User: What surface does this nanobody cover on its target, a transglycosylase SLT domain-containing protein from Paenibacillaceae?

Target: MPEGLVASIIKAESNYNPNAKSGAGAMGMMQLMPGTAAGLGVKNPYDPAQNINGGTKYISQMYQKYGDYQLALAAYNWGPGNVDKAIKKYGKNWAAISAHAPKETQNYVTKVMKNWG

Starting nanobody: QVQLQESGGGLVQAGESLRLSCAASGGTSNIFFMGWFRQAPGKEREFVASIEVRGGDTYAMDFVKGRFTISRDNSKNTLYLQMNSLKPEDTAVYYCAALVAIEYDETFSFVMYWGQGTQVTVSS

A model of the two together, with the target as the first chain:
């Protein structure tokens, strides 16, 4: 997983704040939800190394599943279940599904890809 | 493998300033983030501010925002914390930290390295 992509995700998710917590309960630099953190073996999501190692593993799993960075980012933000449903209905590429994703997810993918360069 | 050495701590009066320095050596080209943490007696270590090394983006916690500025001299691999308008509540041991990307075969892992700490004491 490219370091530049990881840095862009961290910027979009938390602006490098290791103590970030969303209203929905996402935690730390890569904004891991409690269930996701638990599944990744992240014991302290507010520890920068643990959170970033977990988040990097998670985006890597999404990339391995979809073979595309934009789809992997959409799955990271929106959930792989939702991306799977969208792919089945509209096709396996971001251009086909993007308009059907939440606006937050559309903005997230655009921001991360832009900052990655 | 990365080694961090803090300096610049000391005893000051409330309202005064200090500048902390952290010299990084060893495998410094793989440093992803650097930051300052602090630990007051009887309390847990708390995050103060960070800088993303490549892009230079910074973050500081609200309790120091506007008073502390993190910066880095890339040519010297030195991290700074400019601490203005110091309060007795800022009294703590200040730790420099570096988050390093360690490459294994086809993967990366991130490891945090810590300095030994420098004491800052702010008297009223």
């Amino acid at each position: 997983m490219p370091e530049g992509l990881v840095a862009s995700i961290i910027k979009a998710e938390s602006n490098y704040n290791p103590n970030a917590k969303s209203g929905a309960g996402a935690m730390g630099m890569m904004q891991l939800m409690p269930g996701t953190a638990a599944g990744l073996g992240v014991k302290n999501p507010y520890d920068p190394a643990q959170n970033i190692n977990g988040g990097t593993k998670y985006i890597s799993q999404m990339y391995q599943k979809y073979g595309d960075y934009q789809l992997a980012l959409a799955a990271y933000n929106w959930g792989p279940g939702n991306v799977d449903k969208a792919i089945k209905k509209y096709g396996k590429n971001w251009a086909a599904i993007s308009a059907h994703a939440p606006k937050e997810t559309q903005n997230y993918v655009t921001k991360v890809m832009k900052n990655w360069g | 493998q990365v080694q961090l050495q803090e300096s610049g701590g000391g005893l000051v009066q409330a309202g005064e300033s200090l500048r902390l320095s952290c010299a990084a050596s060893g495998g410094t080209s793989n440093i992803f983030f650097m930051g300052w943490f602090r630990q007051a007696p009887g309390k847990e270590r708390e995050f103060v501010a960070s800088i993303e090394v490549r892009g230079g983006d910074t973050y500081a916690m609200d309790f120091v925002k506007g008073r502390f500025t993190i910066s880095r001299d890339n040519s010297k691999n030195t991290l700074y914390l400019q601490m203005n308008s110091l309060k007795p509540e800022d009294t703590a041991v200040y730790y420099c930290a570096a988050l390093v990307a360690i490459e294994y075969d086809e993967t990366f892992s991130f490891v945090m390295y810590w300095g030994q700490g420098t004491q800052v004491t702010v008297s009223s």

Model: It covers the target's first helix, from E3 to K11, the following loop with Y16, N17 and P18, and a helical patch from P48 to N53. The nanobody's CDR1 lies mainly on the first helix, CDR2 reaches that helix and the loop, and CDR3 lies mainly on the patch. Numbering is sequential along each chain, with no antibody scheme. All structures and binding effects here are inferred by computation, not observed.

User: Does changing the binder's E to Y at position 52 raise, lower or preserve predicted binding?

Model: It raises it. E52 rests against the target's Y16, whereas tyrosine reaches A7 and hydrogen-bonds to E3, though the binder's S50 loses its bond to the Y16 backbone. A ring probably suits the small, nonpolar A7 better than an acid does. This mutant becomes the working design.

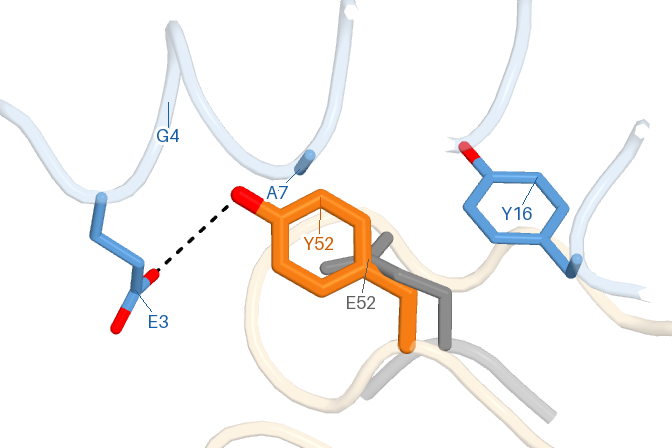
E to Y at position 52 near E3, A7 and Y16, with the old side chain gray, the new one orange and target residues blue. In every panel, a dashed line is a polar contact in that particular model; the text follows the consensus of the predictions, so the two can differ.

User: Is Y to N at position 52 expected to improve binding?

Model: No, it makes predicted binding worse. Asparagine hydrogen-bonds to the target's Y16 but gives up E3 and A7, probably because it is too short. The binder's D57 and Y59 also lose contact with Y16, although S50 regains its bond. Tyrosine stays.

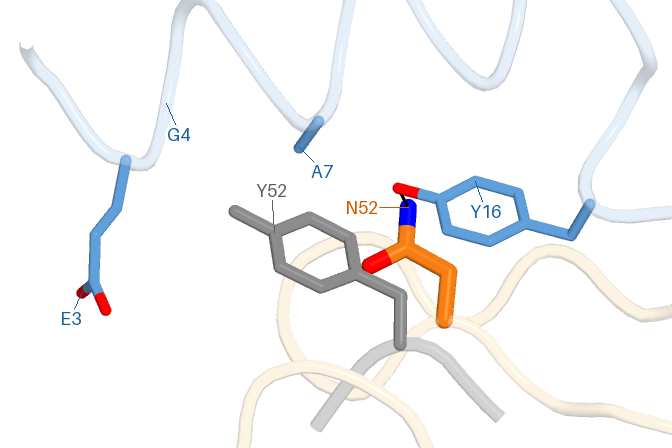
Y to N at position 52, with the target's E3, A7 and Y16.

User: With F to I at position 32, R to I at 54 and L to V at 99, does the mutant retain less predicted affinity than the working design?

Model: Yes, far less. F32 spreads over the target's E3, V6, A7 and I10, and R54 forms a salt bridge with E3; neither isoleucine finds a lasting contact. V99 leaves A49 and only grazes P48 and I52. The shorter side chains seem unable to reach, but their separate costs are unknown.

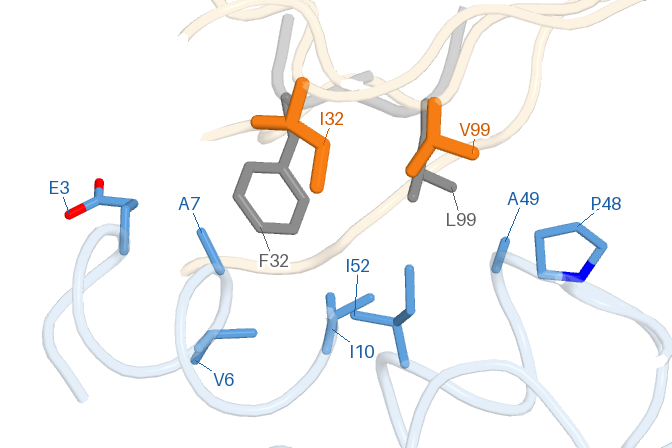
F to I at position 32 and L to V at 99, with the target's V6, A7, I10 and A49.

User: What do F to Y at position 33 and S to R at 50 do to predicted binding?

Model: They lower it greatly. In the working design, F33 lies against the target's Y16 and M29, and S50 just brushes Y16. The mutant has no reliably modelled pose, so its contacts cannot be read. Crowding near Y16 is plausible, but only a guess.

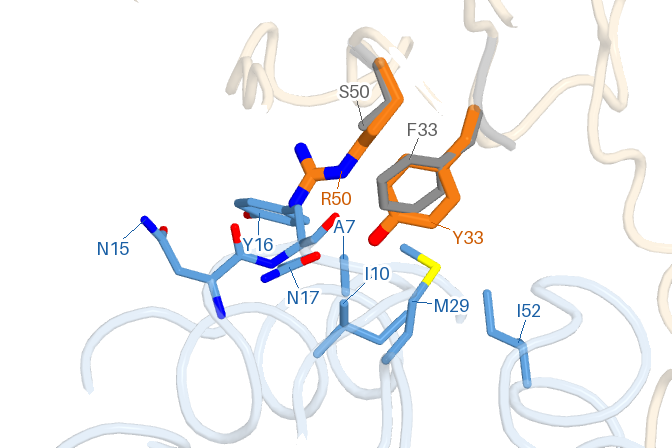
F to Y at position 33 and S to R at 50, laid onto the earlier pose near the target's Y16, N17 and M29.

User: Do F to M at position 33, Y to R at 52 and Y to D at 59 improve binding?

Model: No, binding is predicted to be much worse. M33 keeps the target's Y16 and M29, and R52 reaches A7 and Y16 while forming a salt bridge with E3. However, Y59's packing on Y16 and N17 and its hydrogen bond to N17 give way to glancing contacts from aspartate. That loss is a plausible cause, though it is not isolated.

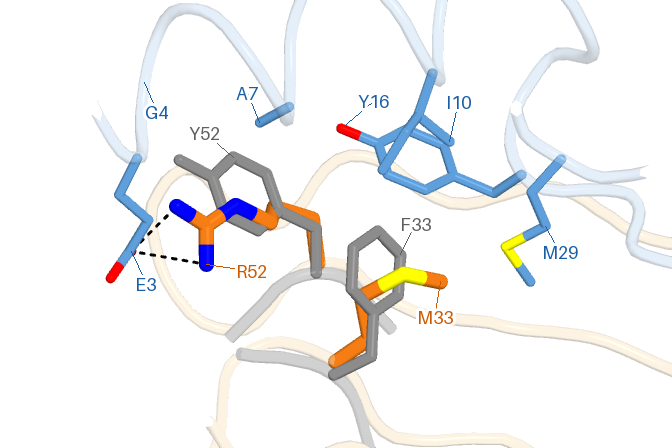
Y to R at position 52 and F to M at 33, with the target's E3, A7, Y16 and M29.

User: Does E to R at position 103 leave less affinity?

Model: No, predicted affinity is about the same. Neither side chain holds a steady contact with the target, which probably explains why reversing the charge matters so little here. The working design is unchanged.

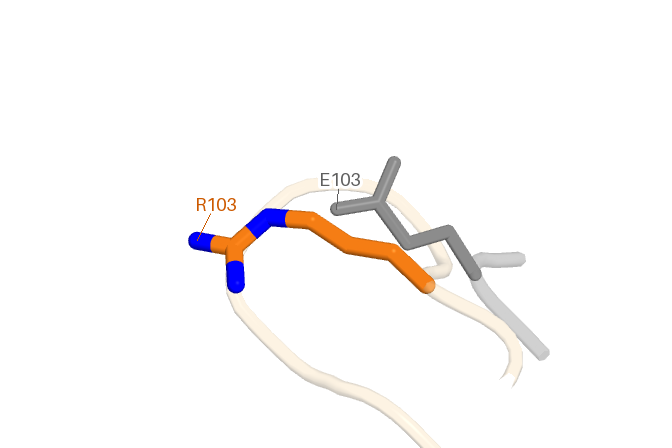
E to R at position 103, with no target residue close enough to be drawn.

User: Do Y to L at position 52, L to I at 99 and F to S at 110 raise, lower or preserve binding?

Model: They lower predicted binding sharply. L52 trades the target's E3 and A7 for Y16, and I99 moves from A49 to I52. S110 keeps the backbone hydrogen bond to N53 and touches T56, but lacks the ring's packing on I52 and N53. The whole pose shifts, perhaps because both rings are gone.

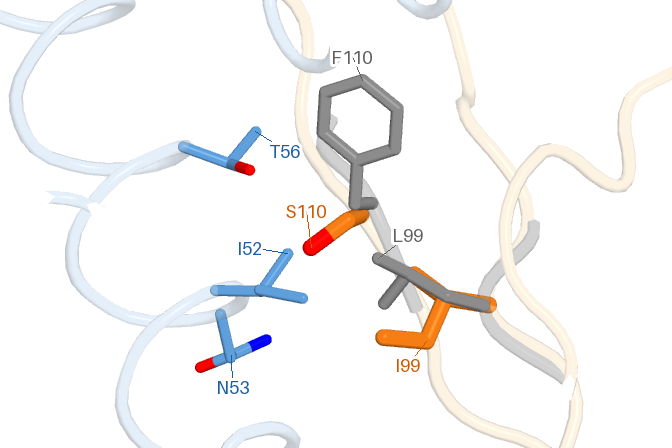
F to S at position 110 and L to I at 99 near the target's I52, N53 and T56, with the old binder laid onto the new pose.

User: Is D to F at position 57 an improvement?

Model: No, modelled binding is worse. D57 forms a salt bridge with the target's K11 and a hydrogen bond to Y16. Phenylalanine lies against both residues but can make neither bond, suggesting that this spot needs charge more than bulk.

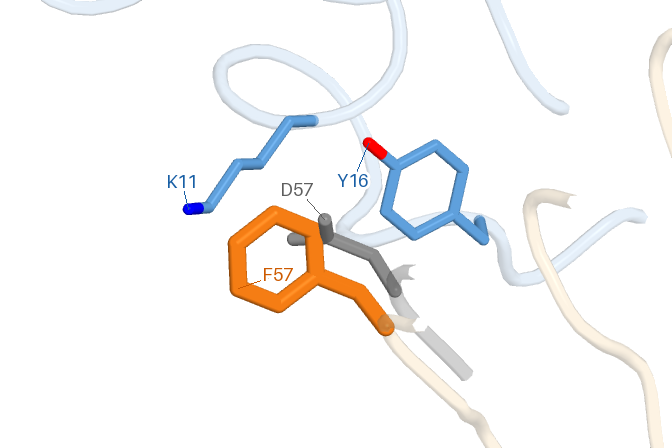
D to F at position 57, with the target's K11 and Y16.

User: Does a mutant with F to L at position 33, Y to R at 52 and Y to E at 59 retain less affinity?

Model: Yes, it is predicted to retain less. L33 keeps the target's Y16 and M29. R52 leaves A7 and forms a salt bridge with E3, but the binder's R54 loses its own, so the bridge merely changes hands. E59 touches N17 without tyrosine's hydrogen bond or its contact with Y16. Any of these losses may contribute.

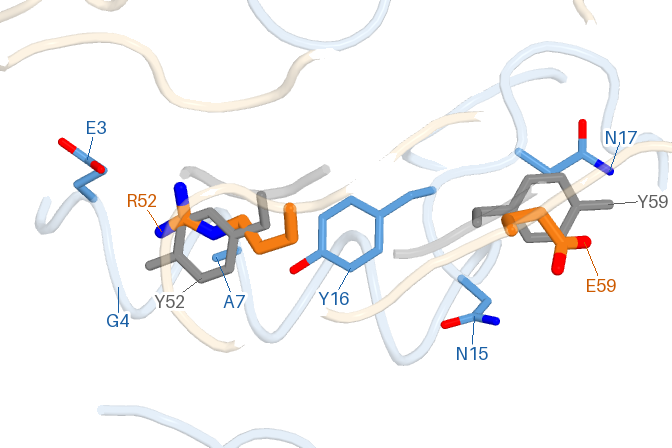
Y to R at position 52 and Y to E at 59, with the target's E3, A7, Y16 and N17.

User: Which way do F to R at position 32 and F to L at 33 move binding?

Model: They lower it in the prediction. R32 takes over R54's salt bridge with the target's E3 but abandons V6, A7 and I10, while L33 keeps Y16 and loses M29. A charge seems a poor substitute for a ring on that nonpolar helix face, though the two mutations cannot be separated.

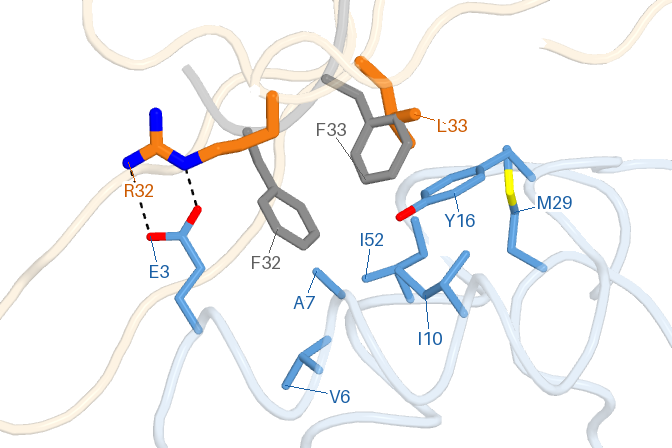
F to R at position 32 and F to L at 33, with the target's E3, V6, I10 and Y16.

User: Do F to Y at position 32 and Y to A at 59 improve binding?

Model: No, computed binding is far worse. Y32 hydrogen-bonds to the target's backbone at E3 and A7 but no longer touches I10. A59 keeps Y16 and loses N17. Either a hydroxyl on the nonpolar face or the missing ring at 59 could be responsible.

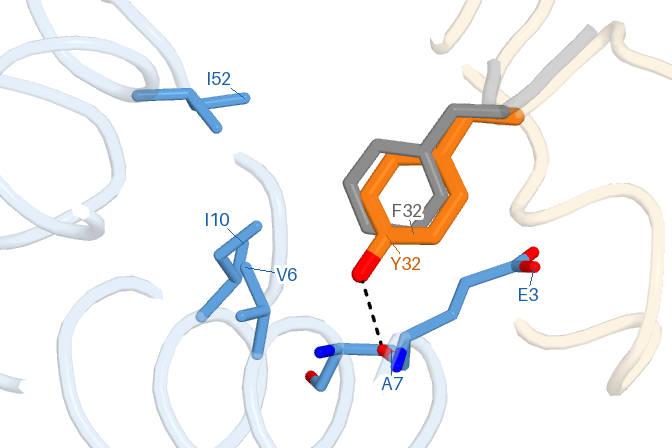
F to Y at position 32, with the target's E3, V6, A7 and I10.

User: Is less affinity retained after R to F at position 54, Y to S at 59 and F to V at 110?

Model: Yes, less is expected. F54 only skims the target's E3, with no salt bridge, and S59 touches N17 but loses the hydrogen bond and Y16. V110 keeps I52 and the backbone bond to N53, exchanging packing on N53 for A49. The blame cannot be divided, and the working design stays.

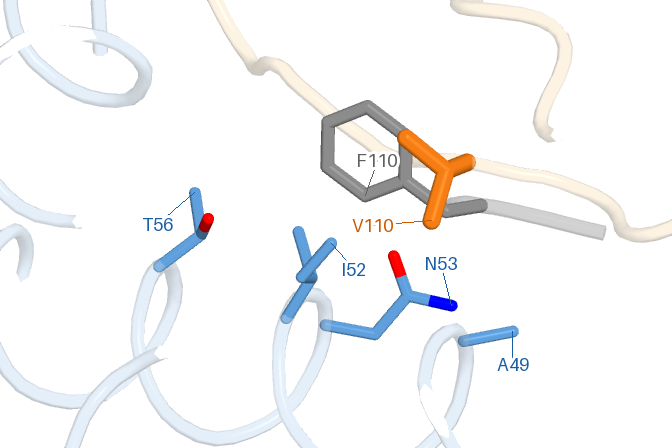
F to V at position 110, with the target's A49, I52 and N53.

User: Do F to L at position 108 and S to I at 109 raise, lower or preserve binding?

Model: They raise predicted binding. F108 hardly reaches the target's M1, whereas leucine settles against E3 and T56. Position 109 only brushes N53 either way. The binder's F110 gains V6, while R54 loses its salt bridge and M112 leaves P48. Leucine may fit more snugly, but the gain belongs to the pair, and both are carried forward.

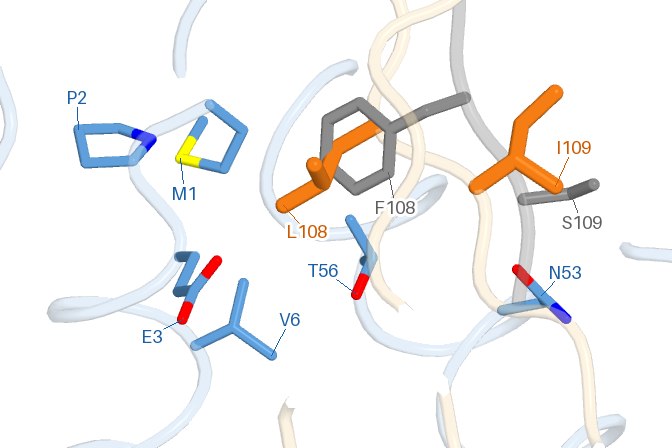
F to L at position 108 and S to I at 109, with the target's M1, E3, N53 and T56.

User: Do F to I at position 33, G to K at 55 and E to R at 103 improve binding?

Model: Yes, according to the prediction. I33 keeps the target's Y16 but releases I10 and M29. Positions 55 and 103 previously have no stable contact; now K55 hydrogen-bonds to the backbone of N115 and R103 to that of M1. The binder's S50 also regains its Y16 bond, and L99 adds I52. Long basic side chains may help by reaching backbone oxygens at the rim, although R103 alone is neutral in the earlier setting. All three join the working design.

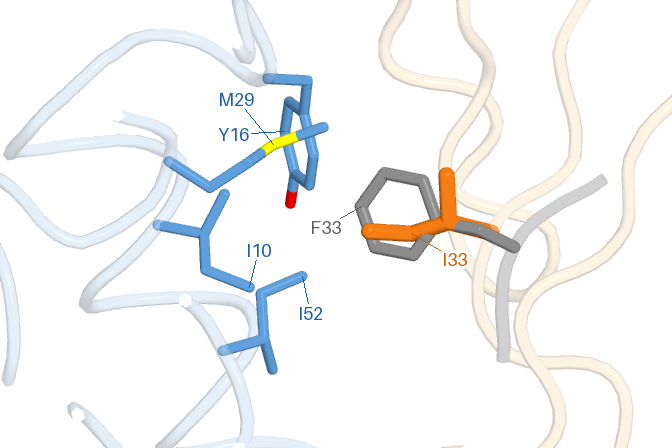
F to I at position 33, with the target's I10, Y16 and M29.

User: With Y to F at position 52 and D to E at 57, is less affinity retained?

Model: No, about the same is predicted. In this working design Y52 lies against the target's A7 and Y16 without bonding to E3, and phenylalanine does likewise. E57 keeps the K11 salt bridge and adds a hydrogen bond to Y16. The ring and the charge appear to be what count. Neither mutation is kept.

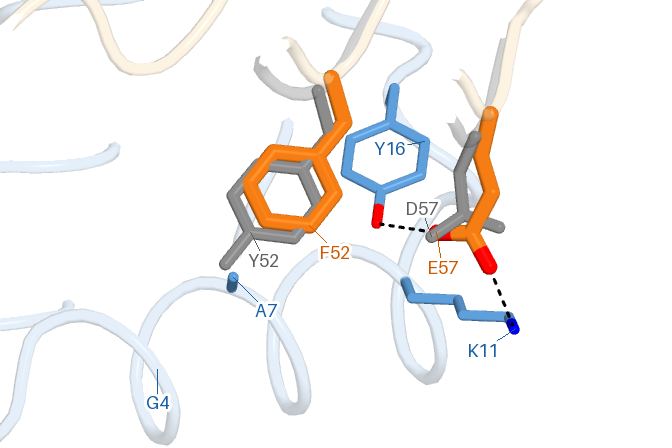
D to E at position 57 and Y to F at 52, with the target's A7, K11 and Y16.

User: What does I to L at position 33 do to binding?

Model: It roughly preserves predicted binding. Both side chains rest on the target's Y16, so the branching probably matters little, although the binder's L99 loses I52. Isoleucine stays.

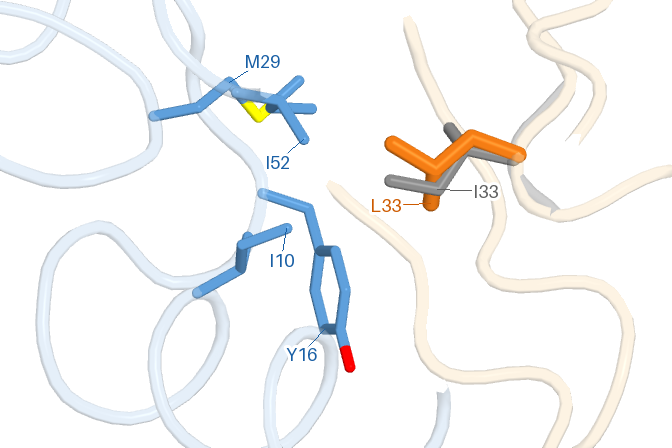
I to L at position 33, with the target's I10, Y16 and M29.

User: Which design is best overall?

Model: The one carrying I33, Y52, K55, R103, L108 and I109. It is predicted to bind far better than the starting nanobody, with a confidently modelled interface.

Final sequence: QVQLQESGGGLVQAGESLRLSCAASGGTSNIFIMGWFRQAPGKEREFVASIYVRKGDTYAMDFVKGRFTISRDNSKNTLYLQMNSLKPEDTAVYYCAALVAIRYDETLIFVMYWGQGTQVTVSS

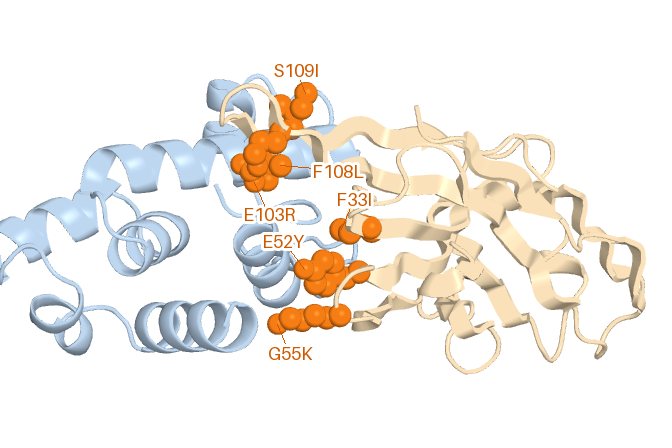
The final complex, with the target pale blue, the binder pale orange and the side chains that differ from the start as orange spheres.

User: What does this target want from a binder?

Model: The predictions favor an aromatic ring at binder position 52 against the target's A7 and Y16, and an acid at 57 facing K11; single mutations support both. Combined mutants suggest keeping F32 on the V6, A7 and I10 face, Y59 along Y16 and N17, and F110 over I52 and N53. Isoleucine or leucine serves at 33. L108 with I109 is favored, as are K55 and R103 at the rim together with I33, but only as groups.

The predictions disfavor a short polar residue at 52, a ring in place of the acid at 57, and the pairing of Y33 with R50. They also caution against trading the rings at 32, 59 and 110 for smaller or charged side chains. No mutant that gives up a ring for a salt bridge to E3 comes out ahead.